A tryptophan on a β-strand was the landmark of the binding site on the target, the Up-regulated in Daf-2 domain-containing protein from Vibrio. Around it lay polar strand residues, loops and a helix with exposed nonpolar side chains. The structures and outcomes described here were all model-based predictions, and none was tested by experiment.

Target sequence: MGKNTTTVKVLNKTGSHIEDIHFSHRYDEDSYDHGKLDNLENRAEATIGKAVYWTGFLRTGYDYWWIEFKRGGKIYTCKANFYCYLTASDAKDGGPVVLELHEDKMVVVPPKSSSCSVRLYESAQLLQMITESHEKSGLSDAGEEQDESKKACMID

Starting binder, a 63-residue minibinder: QQELEELIEEAQRLLQQRQQQGSSSSYEELFYRYQEIMNRLMMAIMPPSKNDDDDELARRLQQ

In silico complex, binder last:
């Protein structure tokens, strides 16, 4: 039970050099971790940061992972609500979490738990897809959804 | 619903700014803001998922 810290590494399997690599990890609202690498050659691996997470009977949250990087002058990313939780076995092992960046997906590889994968998109394409989804939802809603309350204190 | 539209417009401006000029000296600030916006937009579309949602996002968008 308890709070754990692990090293996070990135392994570049995209087939080409990547730049401006940013990751984040958050455990729900309890912690937020981020890190940056300026560049990474194909097939190279490097530490990008740390992640703080909780395990045990009282585990109530998930580990969310996010990545952003440049490749060939374009920005790539994954959807923002992807999770791959870490377990007590991962904490007991003590090895790093590796973010494998492939041509079309990121694979999160914990030291002991099963890996998880998420598709990578060019950021512009992903934003366009999201925008179209919200426009369609707005068209189908009956009644009034004209609430303009601004939310989002960006404390992260 | 209108808050979501405002977030979309902000995300579009931030992304276009980065694409047109590449990374600016304020990239870290833009990273955090962009990530928060994208998280809120995605949570409004679909629930969190563990493994690849593969083409599920694309399918929902193409109807």
């Amino acid at each position: 039970m308890g709070k754990n810290t692990t090293t996070v590494k990135v392994l570049n399997k995209t087939g080409s050099h990547i730049e401006d690599i940013h990751f984040s990890h958050r455990y729900d609202e309890d912690s937020y971790d981020h890190g940056k690498l300026d560049n990474l050659e194909n097939r190279a691996e490097a530490t990008i940061g740390k992640a703080v997470y909780w395990t045990g009977f009282l585990r109530t949250g998930y580990d969310y992972w996010w990545i952003e990087f440049k490749r060939g002058g374009k920005i790539y990313t994954c959807k923002a609500n992807f999770y791959c939780y870490l377990t007590a076995s991962d904490a007991k092992d003590g090895g790093p979490v590796v973010l494998e960046l492939h041509e079309d997906k990121m694979v999160v590889v914990p030291p002991k738990s099963s890996s998880c994968s998420v598709r990578l998109y060019e950021s512009a394409q992903l934003l366009q897809m999201i925008t179209e989804s919200h426009e369609k939802s707005g068209l189908s809603d009956a009644g009034e959804e004209q609430d303009e309350s601004k939310k989002a204190c960006m404390i992260d | 619903q209108q808050e979501l539209e405002e977030l979309i417009e902000e995300a579009q401006r931030l992304l276009q700014q980065r694409q047109q000029q590449g990374s600016s000296s304020s990239y870290e600030e833009l990273f955090y803001r962009y990530q928060e916006i994208m998280n809120r937009l995605m949570m409004a579309i679909m629930p969190p998922s563990k493994n690849d949602d593969d083409d599920e996002l694309a399918r929902r968008l193409q109807q």

The binder's first helix lay against target L127, T131 and H134. Its second crossed the tryptophan, W66, and reached target N81 and I130. The following loop made backbone hydrogen bonds with target N81, Y83 and S117, and a third helix met target M129 and S133. Every substitution below was made in the binder, on the running best.

Q1N+S49W probably impaired binding. Binder Q1 had only grazed target H134, whereas loop residue S49 had hydrogen-bonded to target K79 and paired its backbone with N81 and Y83. The mutant could not be placed reliably on the target. Replacing a small hydroxyl side chain with an indole may have disrupted this close fit, although the substitutions were not separated.

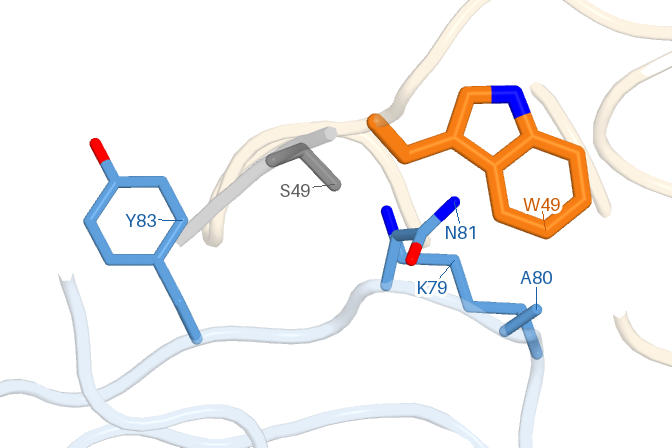
Binder S49W near target K79, A80, N81 and Y83, with the old side chain in gray, the new one in orange and target residues in blue. The close-ups each come from a single predicted structure, whose polar contacts are dashed; only those that persist from model to model count as bonds in the text.

The predicted effect of Q1K+R40E+D55E on binding was negative, and again no dependable pose emerged. Binder Q1 was peripheral, R40 had no lasting target contact, and D55 in the third helix had formed a salt bridge with target R119. Since glutamate preserved that charge, the contacts offered no clear explanation.

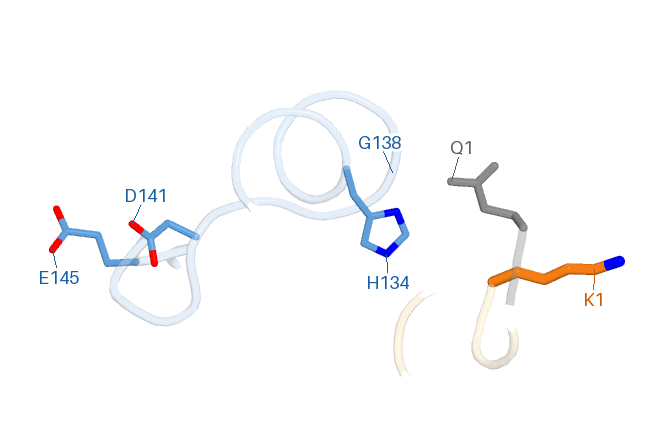
Binder Q1K near target H134, G138, D141 and E145.

R33A+E36L in the binder was expected to leave affinity for the target about the same. Neither second-helix position had touched the target consistently. A33 remained uninvolved, while L36 came to rest against target R26, a new contact that brought no evident net benefit. The starting design remained the running best.

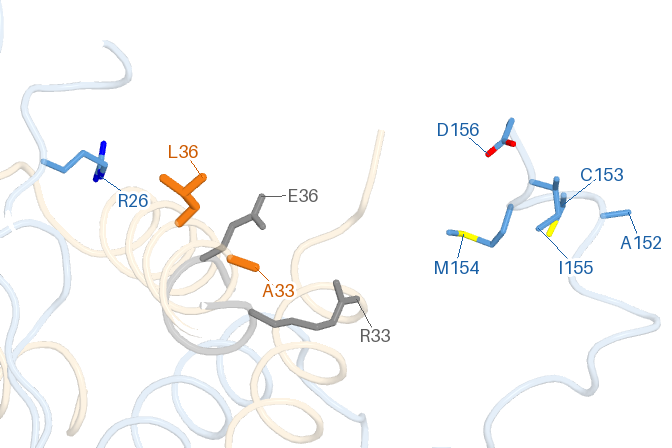
Binder E36L and R33A, with target R26 and the stretch from A152 to D156.

With Q35D+N39M+M42F, predicted binding improved over the running best. All three sat in the second helix. D35 kept the glutamine's hydrogen bonds to target S24 and Y32 and its contact with W66, and added a salt bridge to R26. Binder N39 had hydrogen-bonded to that arginine; M39 instead packed against target Y64, A80 and N81. F42 retained the methionine's contacts with target K79, N81 and I130, reached A80 and L126 as well, and made a backbone hydrogen bond to N81. The combination plausibly gave the arginine a charged partner while filling the neighbouring surface more completely. All three were carried forward, with their individual shares unknown.

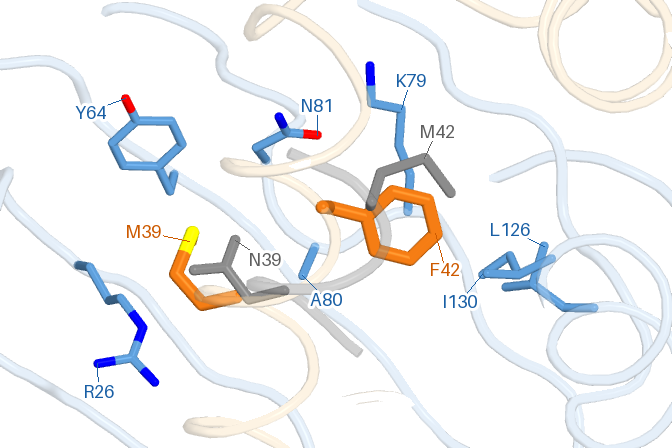
Binder M42F and N39M among target R26, Y64, K79, A80, N81, L126 and I130.

The binder with E3D+M46K+L61M was a weaker predicted hit than the running best. Position 3 stayed out of the interface. Loop residue M46 had packed against target K79, and K46 put a positive charge beside that lysine, a likely source of repulsion. In the third helix, M61 still touched target M129 and S133 and reached E132, but lost the leucine's contact with I130 and its backbone hydrogen bond to S133. Either change could have contributed.

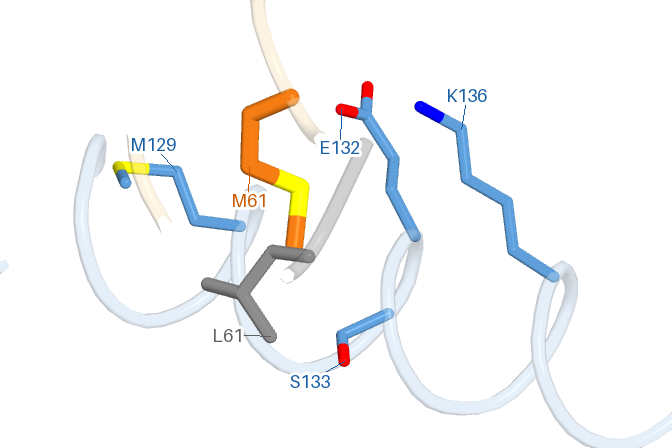
Binder L61M beside target M129, E132, S133 and K136, with the old binder laid onto the new pose.

E3Y+P48M probably impaired binding severely, leaving no credible bound arrangement. Binder E3 had had no regular partner, but P48 had nestled against target Y62, Y64 and Y83. Proline packs well on aromatic rings and restricts its own backbone, so a flexible methionine may have cost the loop both fit and shape. A contribution from E3Y could not be excluded.

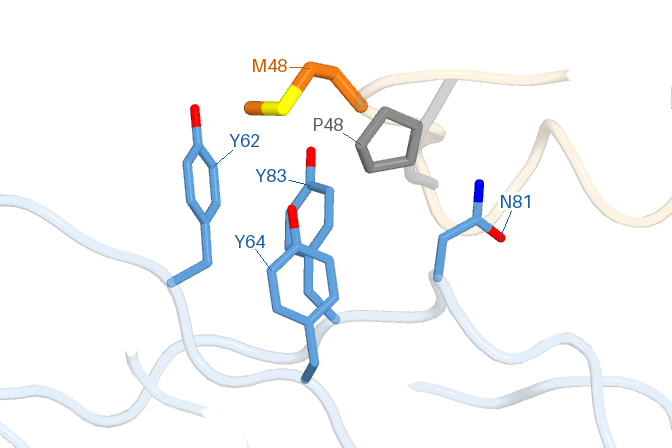
Binder P48M near target Y62, Y64, N81 and Y83.

The predicted effect of D55Q+Q62D on binding was roughly neutral. Q55 gave up the salt bridge to target R119, and D62 lost a marginal contact with target K136. Binder D54, however, took over the pairing with R119, which suggested that a neighbouring acid could serve the same purpose. Neither substitution was kept.

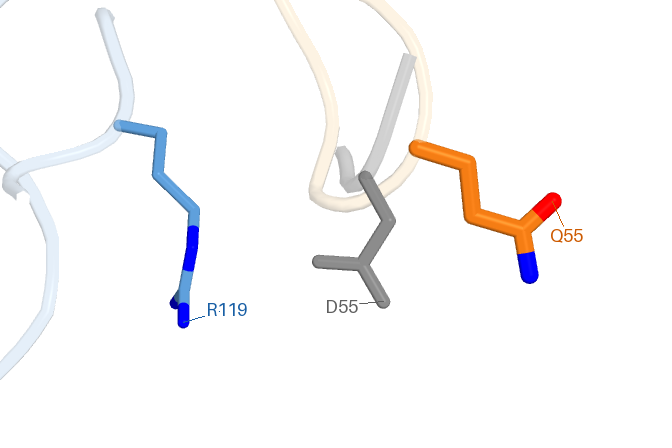
Binder D55Q beside target R119.

F31H+K50W in the binder was expected to lower affinity for the target sharply. F31, in the second helix, had lain against target H22, W66 and E68, and loop residue K50 against target Y83 and C116. No trustworthy pose remained. Histidine may have suited its surroundings poorly, or tryptophan may have crowded the loop; the paired change could not distinguish these possibilities.

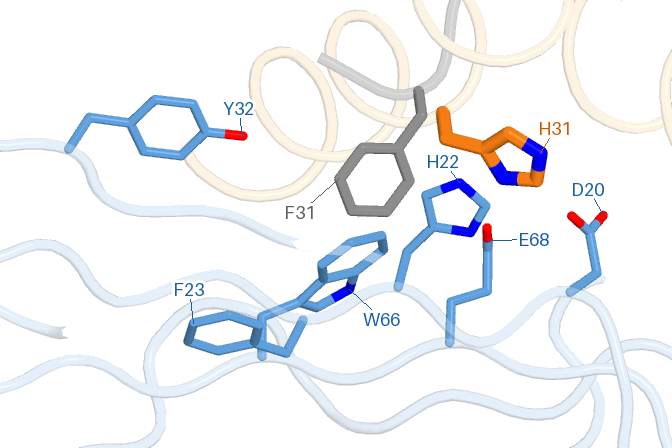
Binder F31H near target D20, H22, F23, Y32, W66 and E68.

With M38Y+D52H+L61T, predicted binding deteriorated relative to the running best. Y38, in the second helix, kept the methionine's contacts with target W66 and L127 and added T77 and L126. H52 lost the aspartate's salt bridge to target K79, but preserved the backbone pairing with S117 and R119 and packed on V118 and R119. T61 retained only target M129, giving up I130 and S133. The shorter threonine may have covered the target helix less well, and the extra contacts elsewhere did not amount to a better fit overall.

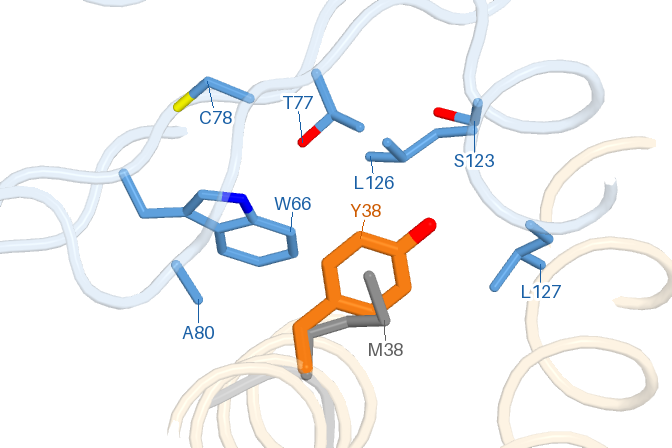
Binder M38Y among target W66, T77, A80, L126 and L127.

The binder with L41I+D52A was a stronger predicted hit than the running best. I41, in the second helix, packed on target I130 as leucine had. A52 gave up the packing and salt bridge with target K79 but kept its backbone hydrogen bonds to S117 and R119. That salt bridge was therefore dispensable in this combination, and its loss alone seemed an unlikely explanation for the preceding mutant. The contacts did not reveal the source of the gain. Both substitutions entered the running best.

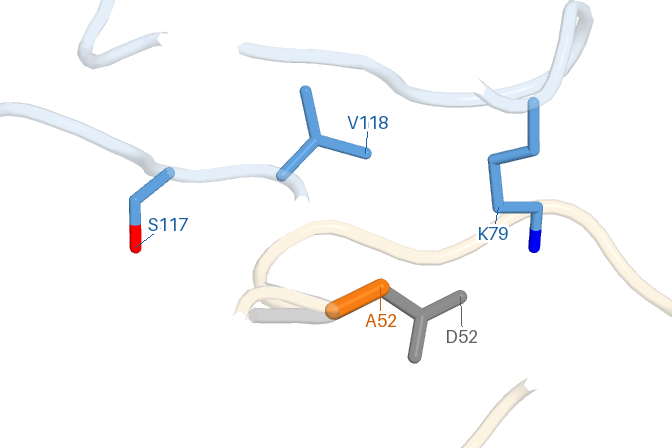
Binder D52A beside target K79, S117 and V118.

F42P probably weakened binding greatly, and the mutant had no convincing pose. Binder F42 had bridged target K79, A80 and N81 on one side and L126 and I130 on the other. Proline removed most of that bulk and, lacking an amide hydrogen, probably disturbed the second helix too.

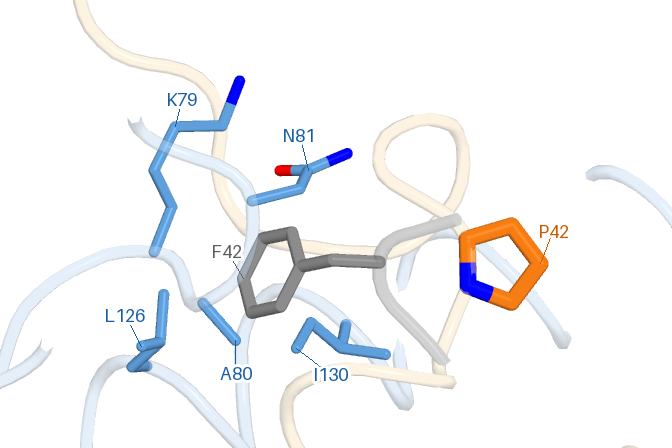
Binder F42P near target K79, A80, N81, L126 and I130, with the mutant laid onto the earlier design's pose.

The predicted effect of A11R+M38L on binding was strongly negative. Binder A11 had packed against target L127, whereas R11 hydrogen-bonded to S123. L38 kept W66 but also lost L127. Elsewhere in the first helix, binder Q12 lost its hydrogen bond to target T131, and L15 came away from S123 and A124. A long, charged side chain in alanine's place may have pushed the helices apart, though the branched leucine could have shared the blame.

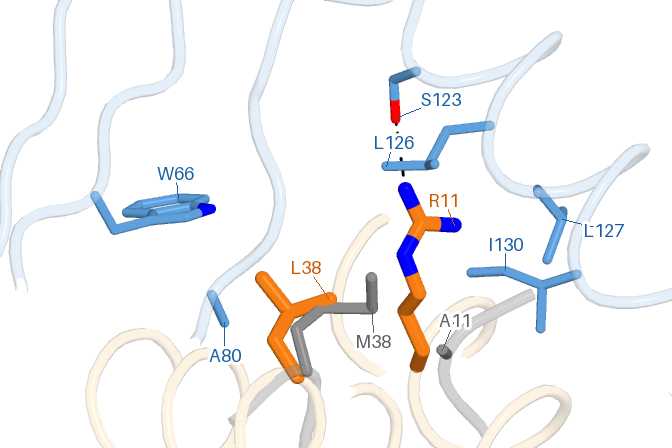
Binder M38L and A11R among target W66, S123, L126, L127 and I130.

M43P in the binder was expected to lower affinity for the target substantially. M43 had packed against target Y64 and N81, but proline only brushed N81. Nearby, binder M39 lost its contact with N81, I41 lost I130, and F42 lost its backbone hydrogen bond to N81. This spreading damage suggested a distortion near the end of the second helix.

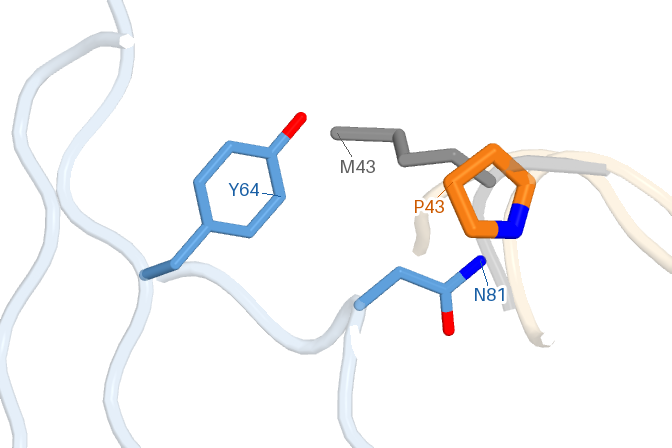
Binder M43P beside target Y64 and N81.

With R18K, predicted binding improved over the running best. Lysine at this first-helix position kept the arginine's salt bridge to target E68. Binder I8 gained contact with target T131, Q12 with L127, and Y27 hydrogen-bonded to E68, while S23 lost its bond to D20 and M38 its contact with L127. The slimmer cation may have let its neighbours settle more favorably, although the mixed changes left the cause uncertain. K18 was retained.

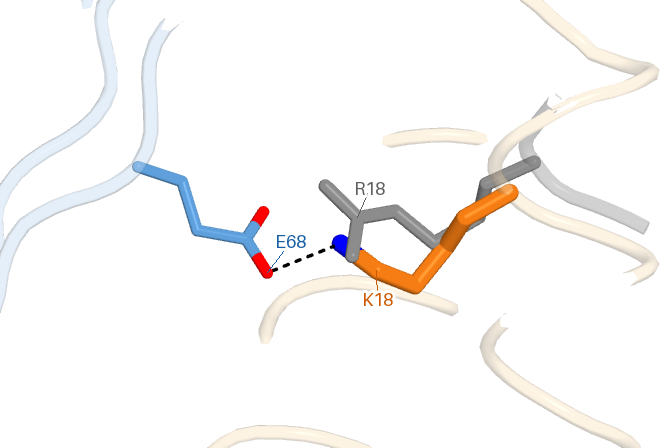
Binder R18K beside target E68.

The binder with E28D+F31S was a stronger predicted hit than the running best. Early in the second helix, D28 kept the salt bridge to target K36, left H34 and gained a hydrogen bond to H22. F31 had by then covered target H22, F23, S24, H34, W66 and E68; S31 touched H22 and hydrogen-bonded to E68, while binder Y27 lost its own bond to E68 and settled against D20 and K70. Short polar side chains seemed to suit this polar patch. Because a ring proved unnecessary here, loss of phenylalanine alone was unlikely to explain the F31H+K50W result. Both substitutions were carried forward.

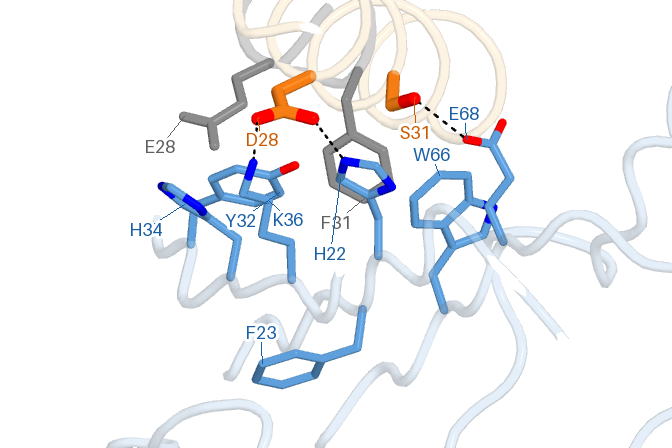
Binder F31S and E28D among target H22, Y32, H34, K36, W66 and E68.

Q12K probably made little difference to binding. Binder Q12 had packed on target L127 and hydrogen-bonded to T131. Lysine lost the bond but lay against both residues, so its aliphatic stem may have compensated. Glutamine was kept.

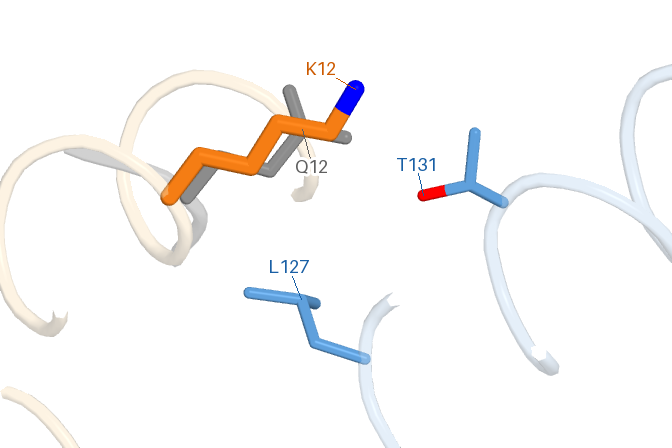
Binder Q12K beside target L127 and T131.

The best design overall combined R18K+E28D+F31S+Q35D+N39M+L41I+M42F+D52A. It was predicted to bind far better than the starting design, with a confidently modelled interface.

Final binder: QQELEELIEEAQRLLQQKQQQGSSSSYDELSYRYDEIMMRIFMAIMPPSKNADDDELARRLQQ

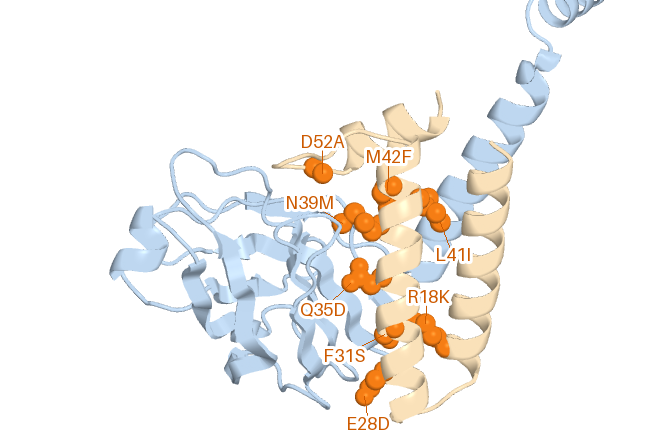
The whole final complex, with the target in pale blue, the binder in pale orange and side chains that differ from the start as orange spheres.

Taken together, the predictions favored nonpolar side chains along the target helix and the adjoining loop. Binder I8, A11, L15, I41 and L61 covered the helix around target L127, I130 and S133, while M39, F42 and M43 gathered around target N81. Across the strands, the favored design was polar: D35 paired with target R26 beside W66, D28 with K36, and K18 and S31 with E68. In the binder loop, the predictions favored keeping P48 against the target tyrosines, a small S49, and backbone pairing with target N81, Y83, S117 and R119, for which alanine sufficed at position 52.

The clearest predicted liability was proline at binder position 42 or 43. Less certainly, because they came with other substitutions, the predictions disfavored bulky replacements at 11, 49 and 50, a positive charge at 46 beside target K79, and the tested replacements of M38, P48 and L61.